User: The target is a YodC family protein from Acinetobacter.

Target sequence: MSDFEEGDVVYLKSGGPKMTITEIRDARNSCCEWFDQHDELKRGSFKNSTLTKINPRMSNGPNSGSSLNSGGMPTFNL

Starting antibody Fv: VH: QVQLVQSGAEVKKPGASVKVSCKASGYTFTTYNIHWVRQAPGQGLEWMGYIYPARGEAKYNEKFKGKATMTSDTSASTAYMELSSLRSDDTAVYYCARFAHGEDDEEYWGQGTTVTVSS VL: DIVMTQSPSTLSASVGDRVTITCKASQSIDNFLAWYQQKPGKAPKLLISDATNLASGVPSRFSGSGSGTEFTLTISSLQPDDFATYFCQQDFGRPYTFGQGTKLEIK

Here is the predicted structure of the unmutated complex.
């Protein structure tokens, strides 16, 4: 099962730069391209189960949690 | 027991069309692309394109756009390639294949379909 | 298109020889390279995927090496069953081009 198609903007579920799917190889694998920190185009093969259309930075909460950390103890955390 | 079984040999005249079939069994047909590769007599291998059955989408080698049309029938677990406006240089063996990707994957090829175009 | 160039085009060798076939890509293809064996009248058979990964059921005398633009298929001790034509293929980007082939003949 794959909801991905060529042209989709995706991320690794663990984070990292946004990537574009350039090839659906099969139900389990896709090729992606992205720009690295030096604006150089990179390409790689990825398992579809590691990809998400949802930007992980938005999943981690856009609030200023760094500014809300309550008290010098521990609740931070998180 | 994955198998890809292709339709039989064809002899055609220039200008005709031919539709080669590739029937898949032993796996869920929509989970893999089916690739088409040709080999002219005494020549090397040429990648022609693939069909992605889950979406009915084909991607072509630019060389074969307008010549080949790749389709599939998921209810019959069958991929098709139609060649139009046949010329003598379309004479070749045409293979379908399910390419392997990733470490736990295996590759399977059809037996080939010989298409002969002669006047 | 990424051009795959094999050398030599024809190679004569004897049983027991160590043979090497080279494939060069016109641009870097990382490790997106496969090696195939083909005998007359048969479909190609996958030998090596991802430049170095031996396919299931392929004898260990076959090995692949290289990355980037230059790749090598090695047969460490040639057997009678190994006389065939060998192709490399890149799957880095469409169209997935093959090398022109190397025919391995008995000396």
């Amino acid at each position: 099962m794959s909801d991905f198609e060529e042209g989709d903007v995706v991320y690794l579920k663990s984070g990292g730069p946004k990537m574009t799917i350039t090839e659906i190889r099969d139900a389990r694998n896709s090729c992606c391209e992205w720009f690295d920190q030096h604006d150089e185009l990179k390409r790689g093969s990825f398992k579809n189960s590691t990809l998400t259309k949802i930007n992980p930075r938005m999943s981690n909460g856009p609030n200023s949690g760094s500014s809300l950390n309550s008290g010098g103890m521990p609740t931070f955390n998180l | 027991q994955v198998q890809l079984v292709q339709s039989g040999a064809e002899v055609k005249k220039p200008g005709a069309s031919v539709k080669v079939s590739c029937k898949a069994s032993g796996y869920t047909f929509t989970t893999y692309n089916i690739h088409w590769v040709r080999q002219a007599p005494g020549q090397g291998l040429e990648w022609m394109g693939y069909i992605y059955p889950a979406r009915g989408e084909a991607k072509y080698n630019e060389k074969f756009k307008g010549k080949a049309t790749m389709t599939s029938d998921t209810s019959a677990s069958t991929a098709y390639m139609e060649l139009s406006s046949l010329r003598s240089d379309d004479t070749a063996v045409y293979y379908c294949a399910r390419f392997a990707h990733g470490e736990d994957d295996e590759e399977y090829w059809g037996q080939g379909t010989t298409v002969t175009v002669s006047s | 298109d990424i051009v795959m160039t094999q050398s030599p085009s024809t190679l004569s060798a004897s049983v027991g020889d160590r043979v090497t076939i080279t494939c060069k890509a016109s641009q870097s293809i990382d490790n997106f390279l496969a090696w195939y064996q083909q005998k007359p009248g048969k479909a190609p058979k996958l030998l090596i995927s991802d430049a170095t990964n031996l396919a299931s059921g392929v004898p260990s005398r076959f090995s692949g090496s290289g990355s980037g633009t230059e790749f090598t298929l090695t047969i460490s001790s040639l057997q009678p069953d190994d006389f065939a034509t060998y192709f490399c293929q890149q799957d880095f980007g469409r169209p997935y081009t093959f090398g022109q082939g190397t025919k391995l003949e008995i000396k």

Expert: All structures and binding effects here come from computation, not measurement.

User: The first trial makes H101->D in the heavy chain (HC) and R94->K in the light chain (LC), each numbered sequentially. Does that tend to improve or spoil binding?

Expert: It is predicted to spoil it. HC CDR3 gains an acid, and LC CDR3 exchanges one positive side chain for another. Neither design can be placed reliably on the target, so contacts offer no explanation. The starting design remains the template.

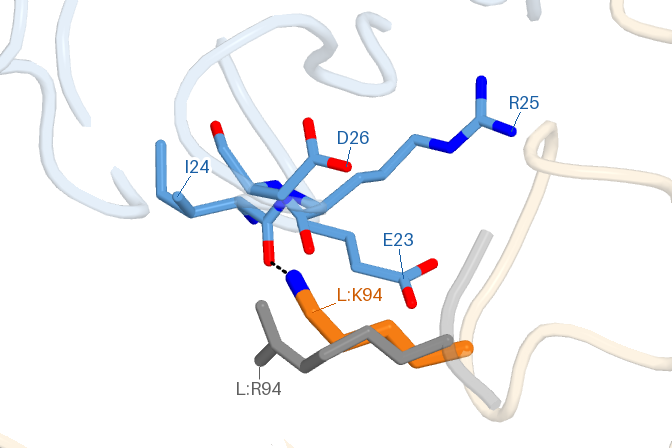
LC R94->K near target E23, I24, R25 and D26, with the old binder overlaid on the new pose (old side chain gray, new orange, target blue). The close-ups each come from a single predicted structure, whose polar contacts are dashed; the discussion ignores those that don't recur across predictions.

User: Suppose HC T31->I and Y32->V are present. Is this a poorer binder?

Expert: Yes, a poorer one in the predictions. Both CDR1 positions lose a hydroxyl and become aliphatic, but the binding geometry is still too uncertain to say why that hurts. Neither mutation is kept.

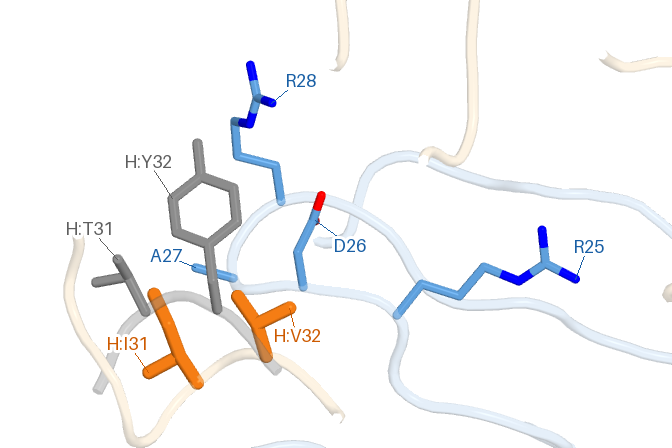
HC T31->I and Y32->V with target R25, D26, A27 and R28.

User: What do HC Y32->R, Y52->W and K59->H do to affinity?

Expert: They leave predicted affinity about where it is. These CDR1 and CDR2 mutations yield no dependable interface to interpret, and the template stands.

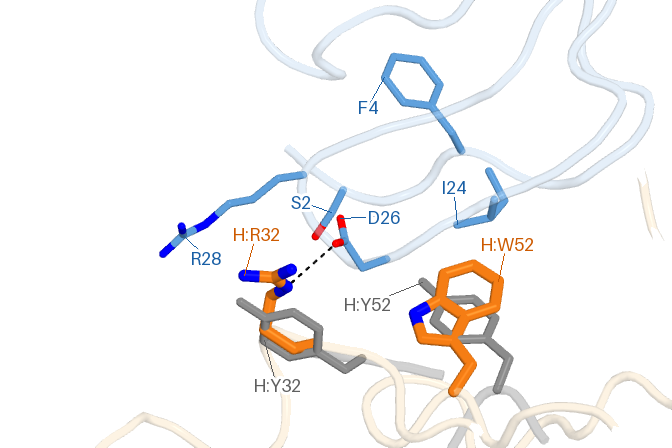
HC Y52->W and Y32->R with target F4, I24, D26 and R28.

User: Does HC H101->F weaken binding?

Expert: No, it strengthens modelled binding, and the antibody now settles into a defined position. The new CDR3 phenylalanine lies against target R25, while its backbone hydrogen-bonds to target N29. A nonpolar ring plausibly suits arginine's long chain and flat charged tip better than histidine does. This becomes the template.

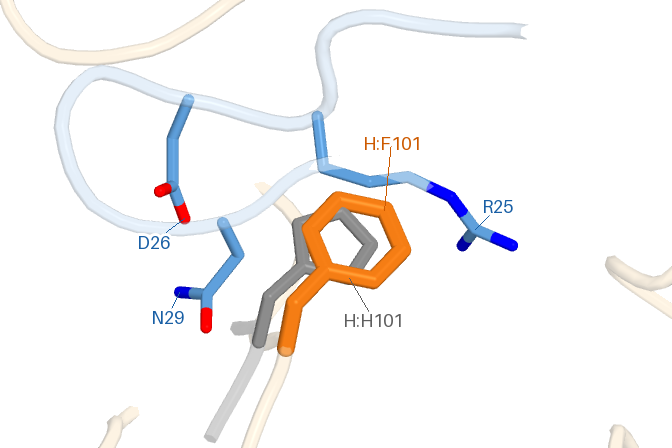
HC H101->F with target R25, D26 and N29.

User: Compared with the template, does the version with HC T31->D and K59->H bind better?

Expert: Yes, predicted binding improves, and both are kept. HC D31 touches target A27 and shares a backbone hydrogen bond with it, just as threonine does. HC H59 only grazes target E6, giving up lysine's salt bridge. HC R55 also loses its hydrogen bond to the target F4 backbone, and LC R94 its salt bridge to target E23. These contacts do not explain the gain.

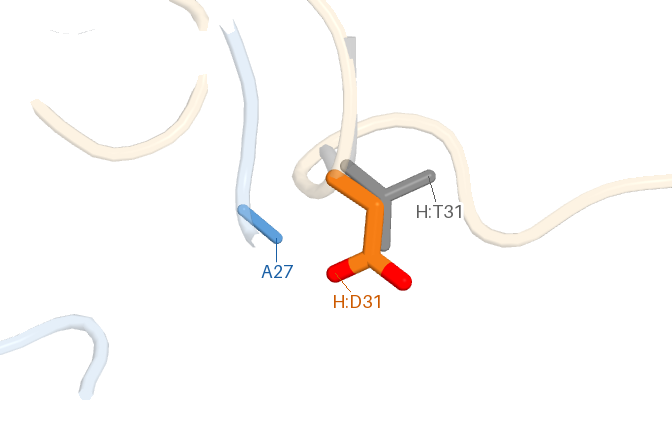
HC T31->D beside target A27.

User: Do LC F32->I and Y96->T tend to improve or spoil binding?

Expert: They are expected to spoil it badly, so both are dropped. In the template, LC F32 in CDR1 covers target R25, G44 and S45, while LC Y96 in CDR3 touches and hydrogen-bonds to target E23. The mutant has no reliable placement. The shorter side chains may fail to reach these partners, though their effects cannot be separated.

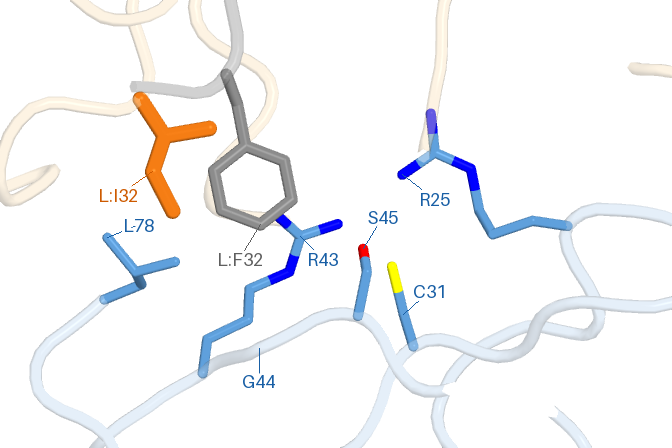
LC F32->I with target R25, R43, G44 and S45.

User: With HC Y52->Q and D105->E, does the antibody become a poorer binder?

Expert: No, it is predicted to be a better one, and both enter the template. HC Q52 retains little of tyrosine's contact with target I24. HC E105 trades aspartate's salt bridge to target R28 for a hydrogen bond to target N29, still lying near the like-charged target D26. LC Y96 gains a hydrogen bond to target R25. The new bonds may outweigh the losses, but neither mutation earns sole credit.

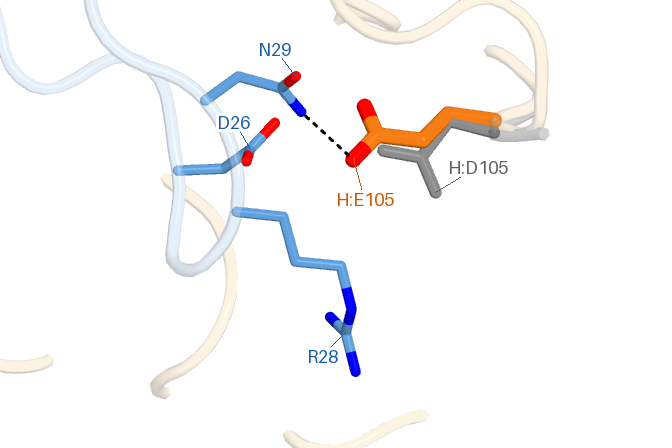
HC D105->E with target D26, R28 and N29.

User: What happens to affinity with HC Y32->F, HC A54->L and LC D91->N?

Expert: Computed affinity rises, and all three carry forward. HC F32 rests on target D26 as tyrosine does. HC L54 reaches target M1, whereas alanine has no stable partner. LC N91 loses the salt bridge to target R25 but keeps its backbone hydrogen bond there, and LC F32 picks up packing against that arginine. The added packing may explain the joint gain.

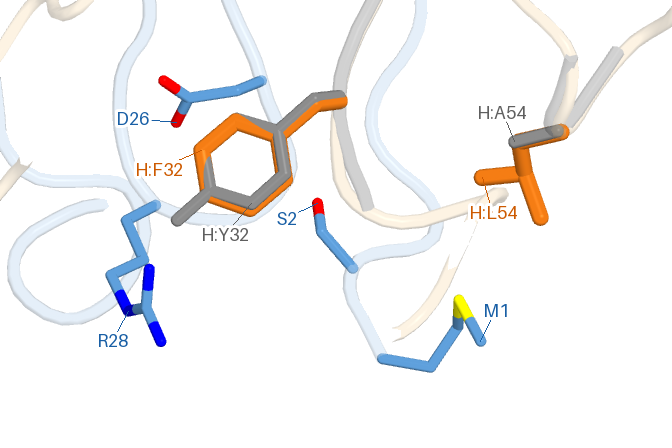
HC Y32->F and A54->L with target M1, S2, D26 and R28.

User: Do HC D31->A and LC N91->E weaken binding?

Expert: Yes, sharply, according to the prediction. Both keep their backbone hydrogen bonds, but HC A31 no longer nestles against target A27, and LC Y96 loses its hydrogen bond to target R25. The longer glutamate might disturb LC CDR3, although these small changes hardly account for so large a drop. The template is unchanged.

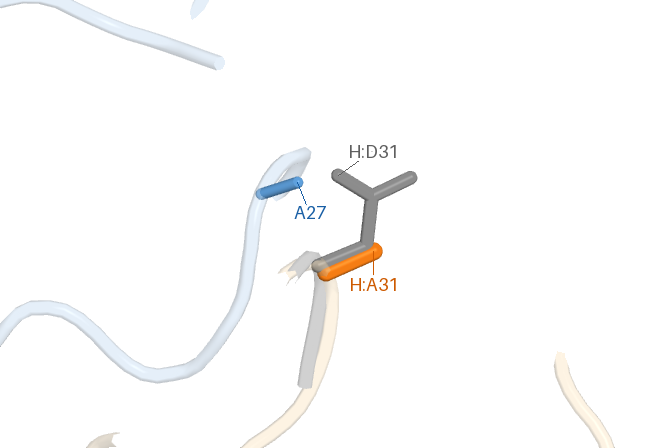
HC D31->A beside target A27.

User: Does HC L54->R improve binding over the template?

Expert: No, modelled binding is on a par. Arginine forms a salt bridge with target D3 and a hydrogen bond to the target F4 backbone. Leucine's contact with target M1 disappears, as does LC F32 packing against target R25. The gains and losses seem to cancel, and leucine stays.

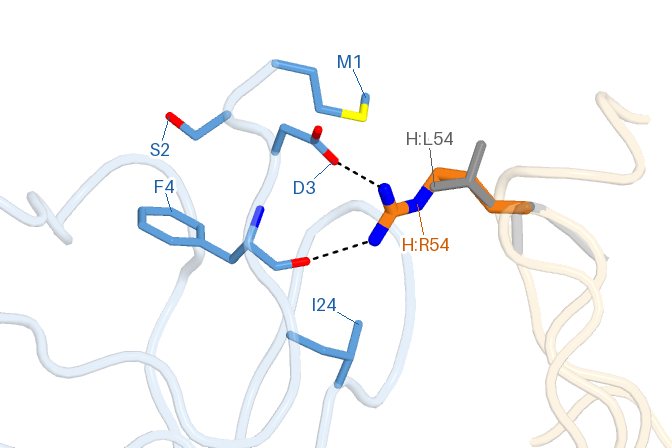
HC L54->R with target M1, D3 and F4.

User: Is LC R94->N likely to improve binding or spoil it?

Expert: The prediction is that it spoils it. LC R94 forms salt bridges with target E6 and E23 in the current template and leans against the latter. Asparagine makes no lasting contact, probably because it is short and neutral. Hydrogen bonds from HC Y50 to target E23 and from LC Y96 to target R25 also vanish. Arginine is retained.

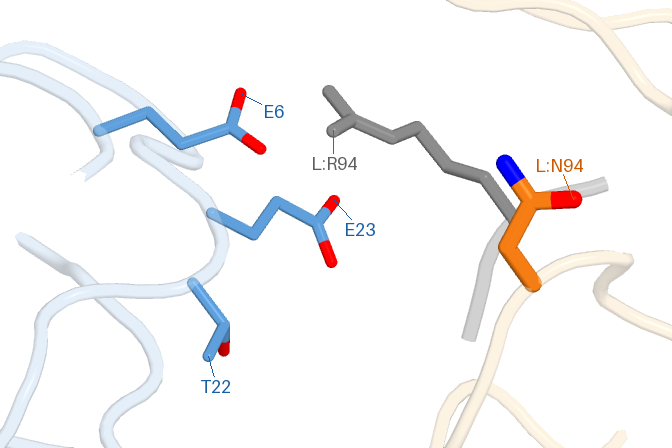
LC R94->N with target E6, T22 and E23.

User: Suppose a trial combines HC N33->D, R55->N and H59->N. Is the binder poorer?

Expert: Yes, far poorer as modelled, so none is kept. HC N33 hydrogen-bonds to the backbone of target I24 and R25. Aspartate, whose side chain cannot donate hydrogen bonds, instead sits against the acidic target D26. HC N55 loses arginine's packing and salt bridge with target E5, while HC N59, like histidine, merely brushes target E6. HC Y50 also stops packing against target E23. Lost bonds and poorer charge matching may both contribute.

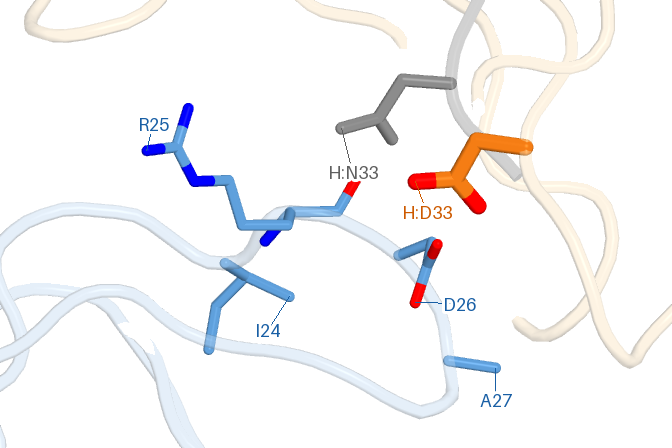
HC N33->D with target I24, R25, D26 and A27.

User: What do HC N33->D, Y50->N and F101->Y do to affinity?

Expert: They greatly reduce predicted affinity, and the template stands. HC D33 again exchanges its bonds to the target backbone for contact with target D26. HC N50 loses tyrosine's hydrogen bond and packing with target E23, whereas HC Y101 preserves the ring contacts with target R25 and N29. HC Q52 gains a hydrogen bond to the target I24 backbone, but HC D31 loses packing with target A27 and HC R55 releases target E5. HC N33->D, shared by two large drops, is suspect but never tested alone.

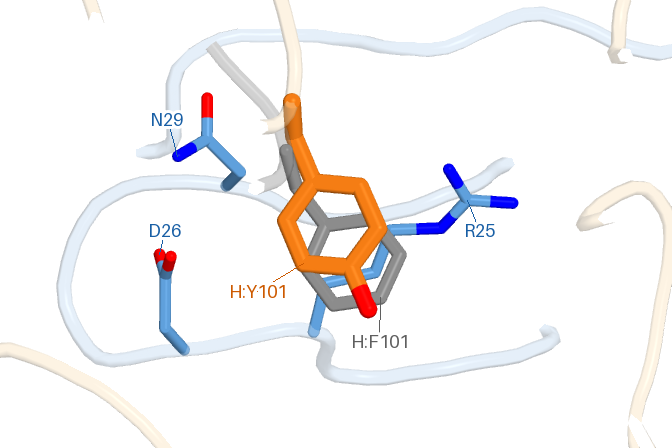
HC F101->Y with target R25, D26 and N29.

User: Does HC G102->T weaken binding?

Expert: Yes, it is computed to, so glycine stays. Glycine skims target N29 and K47, while threonine skims only N29, and neighbouring HC F101 loses its packing there. A branched side chain may restrict the loop shape that positions the ring.

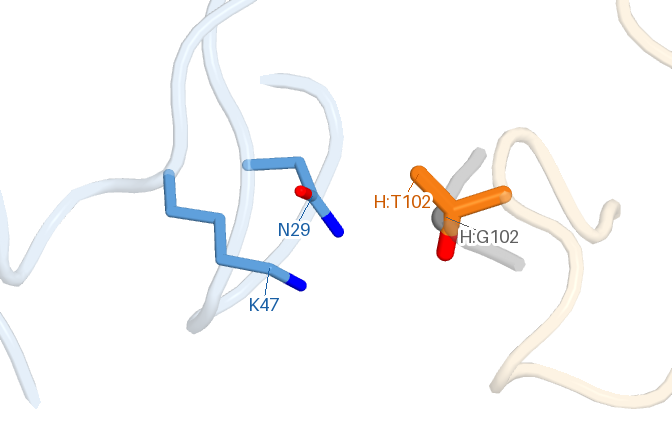
HC G102->T with target N29 and K47.

User: Against the template, is binding improved with HC H59->K, F101->S and G102->D?

Expert: No, predicted binding declines steeply, and all are discarded. HC K59 restores a salt bridge to target E6, HC S101 and D102 hydrogen-bond to target D26 and S45 respectively, and HC D31 pairs with target R28. However, ring packing against target R25 and N29 disappears, along with HC F32's contact with target D26 and HC D104's salt bridge to target K47. The new polar contacts apparently cannot replace what is lost.

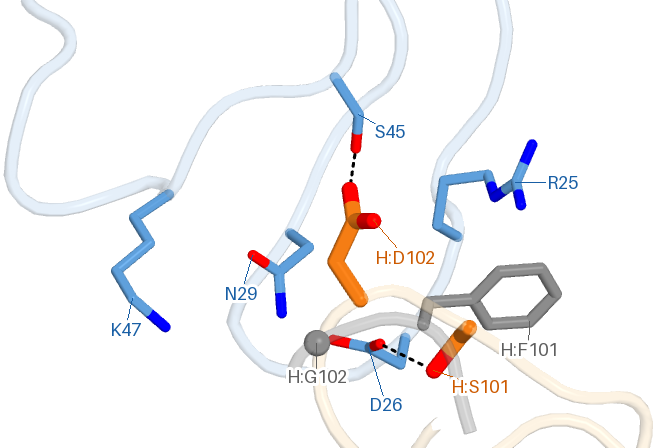
HC F101->S and G102->D with target R25, D26, N29, S45 and K47.

User: Which design is best overall?

Expert: It carries HC T31->D, Y32->F, Y52->Q, A54->L, K59->H, H101->F and D105->E, plus LC D91->N. It is predicted to bind far better than the start, with a confidently modelled interface.

Final sequence: VH: QVQLVQSGAEVKKPGASVKVSCKASGYTFTDFNIHWVRQAPGQGLEWMGYIQPLRGEAHYNEKFKGKATMTSDTSASTAYMELSSLRSDDTAVYYCARFAFGEDEEEYWGQGTTVTVSS VL: DIVMTQSPSTLSASVGDRVTITCKASQSIDNFLAWYQQKPGKAPKLLISDATNLASGVPSRFSGSGSGTEFTLTISSLQPDDFATYFCQQNFGRPYTFGQGTKLEIK

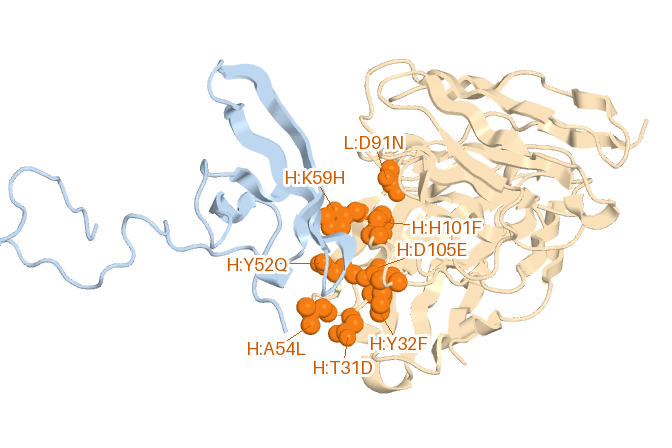
The final complex, with the target pale blue, the binder pale orange and side chains differing from the start as orange spheres.

User: What does this target want from a binder?

Expert: The predictions favor aromatic rings around target R25 and D26, supplied by HC F101, HC F32 and LC F32, with LC F92 against target R43. Only HC F101 has its benefit isolated.

They also favor positive side chains facing the acidic patch: HC R55 at target E5, and LC R94 at target E6 and E23. Hydrogen bonds come from HC Y50 and LC Y96 at target E23, and from neutral HC N33 at the backbone of target I24 and R25. HC D104 complements target K47, while HC position 54 accepts leucine or arginine.

The predictions argue against replacing HC G102 or removing the charge and reach of LC R94. Combined mutations also suggest avoiding an acid at HC position 33, or small side chains in place of the rings around target E23 and R25.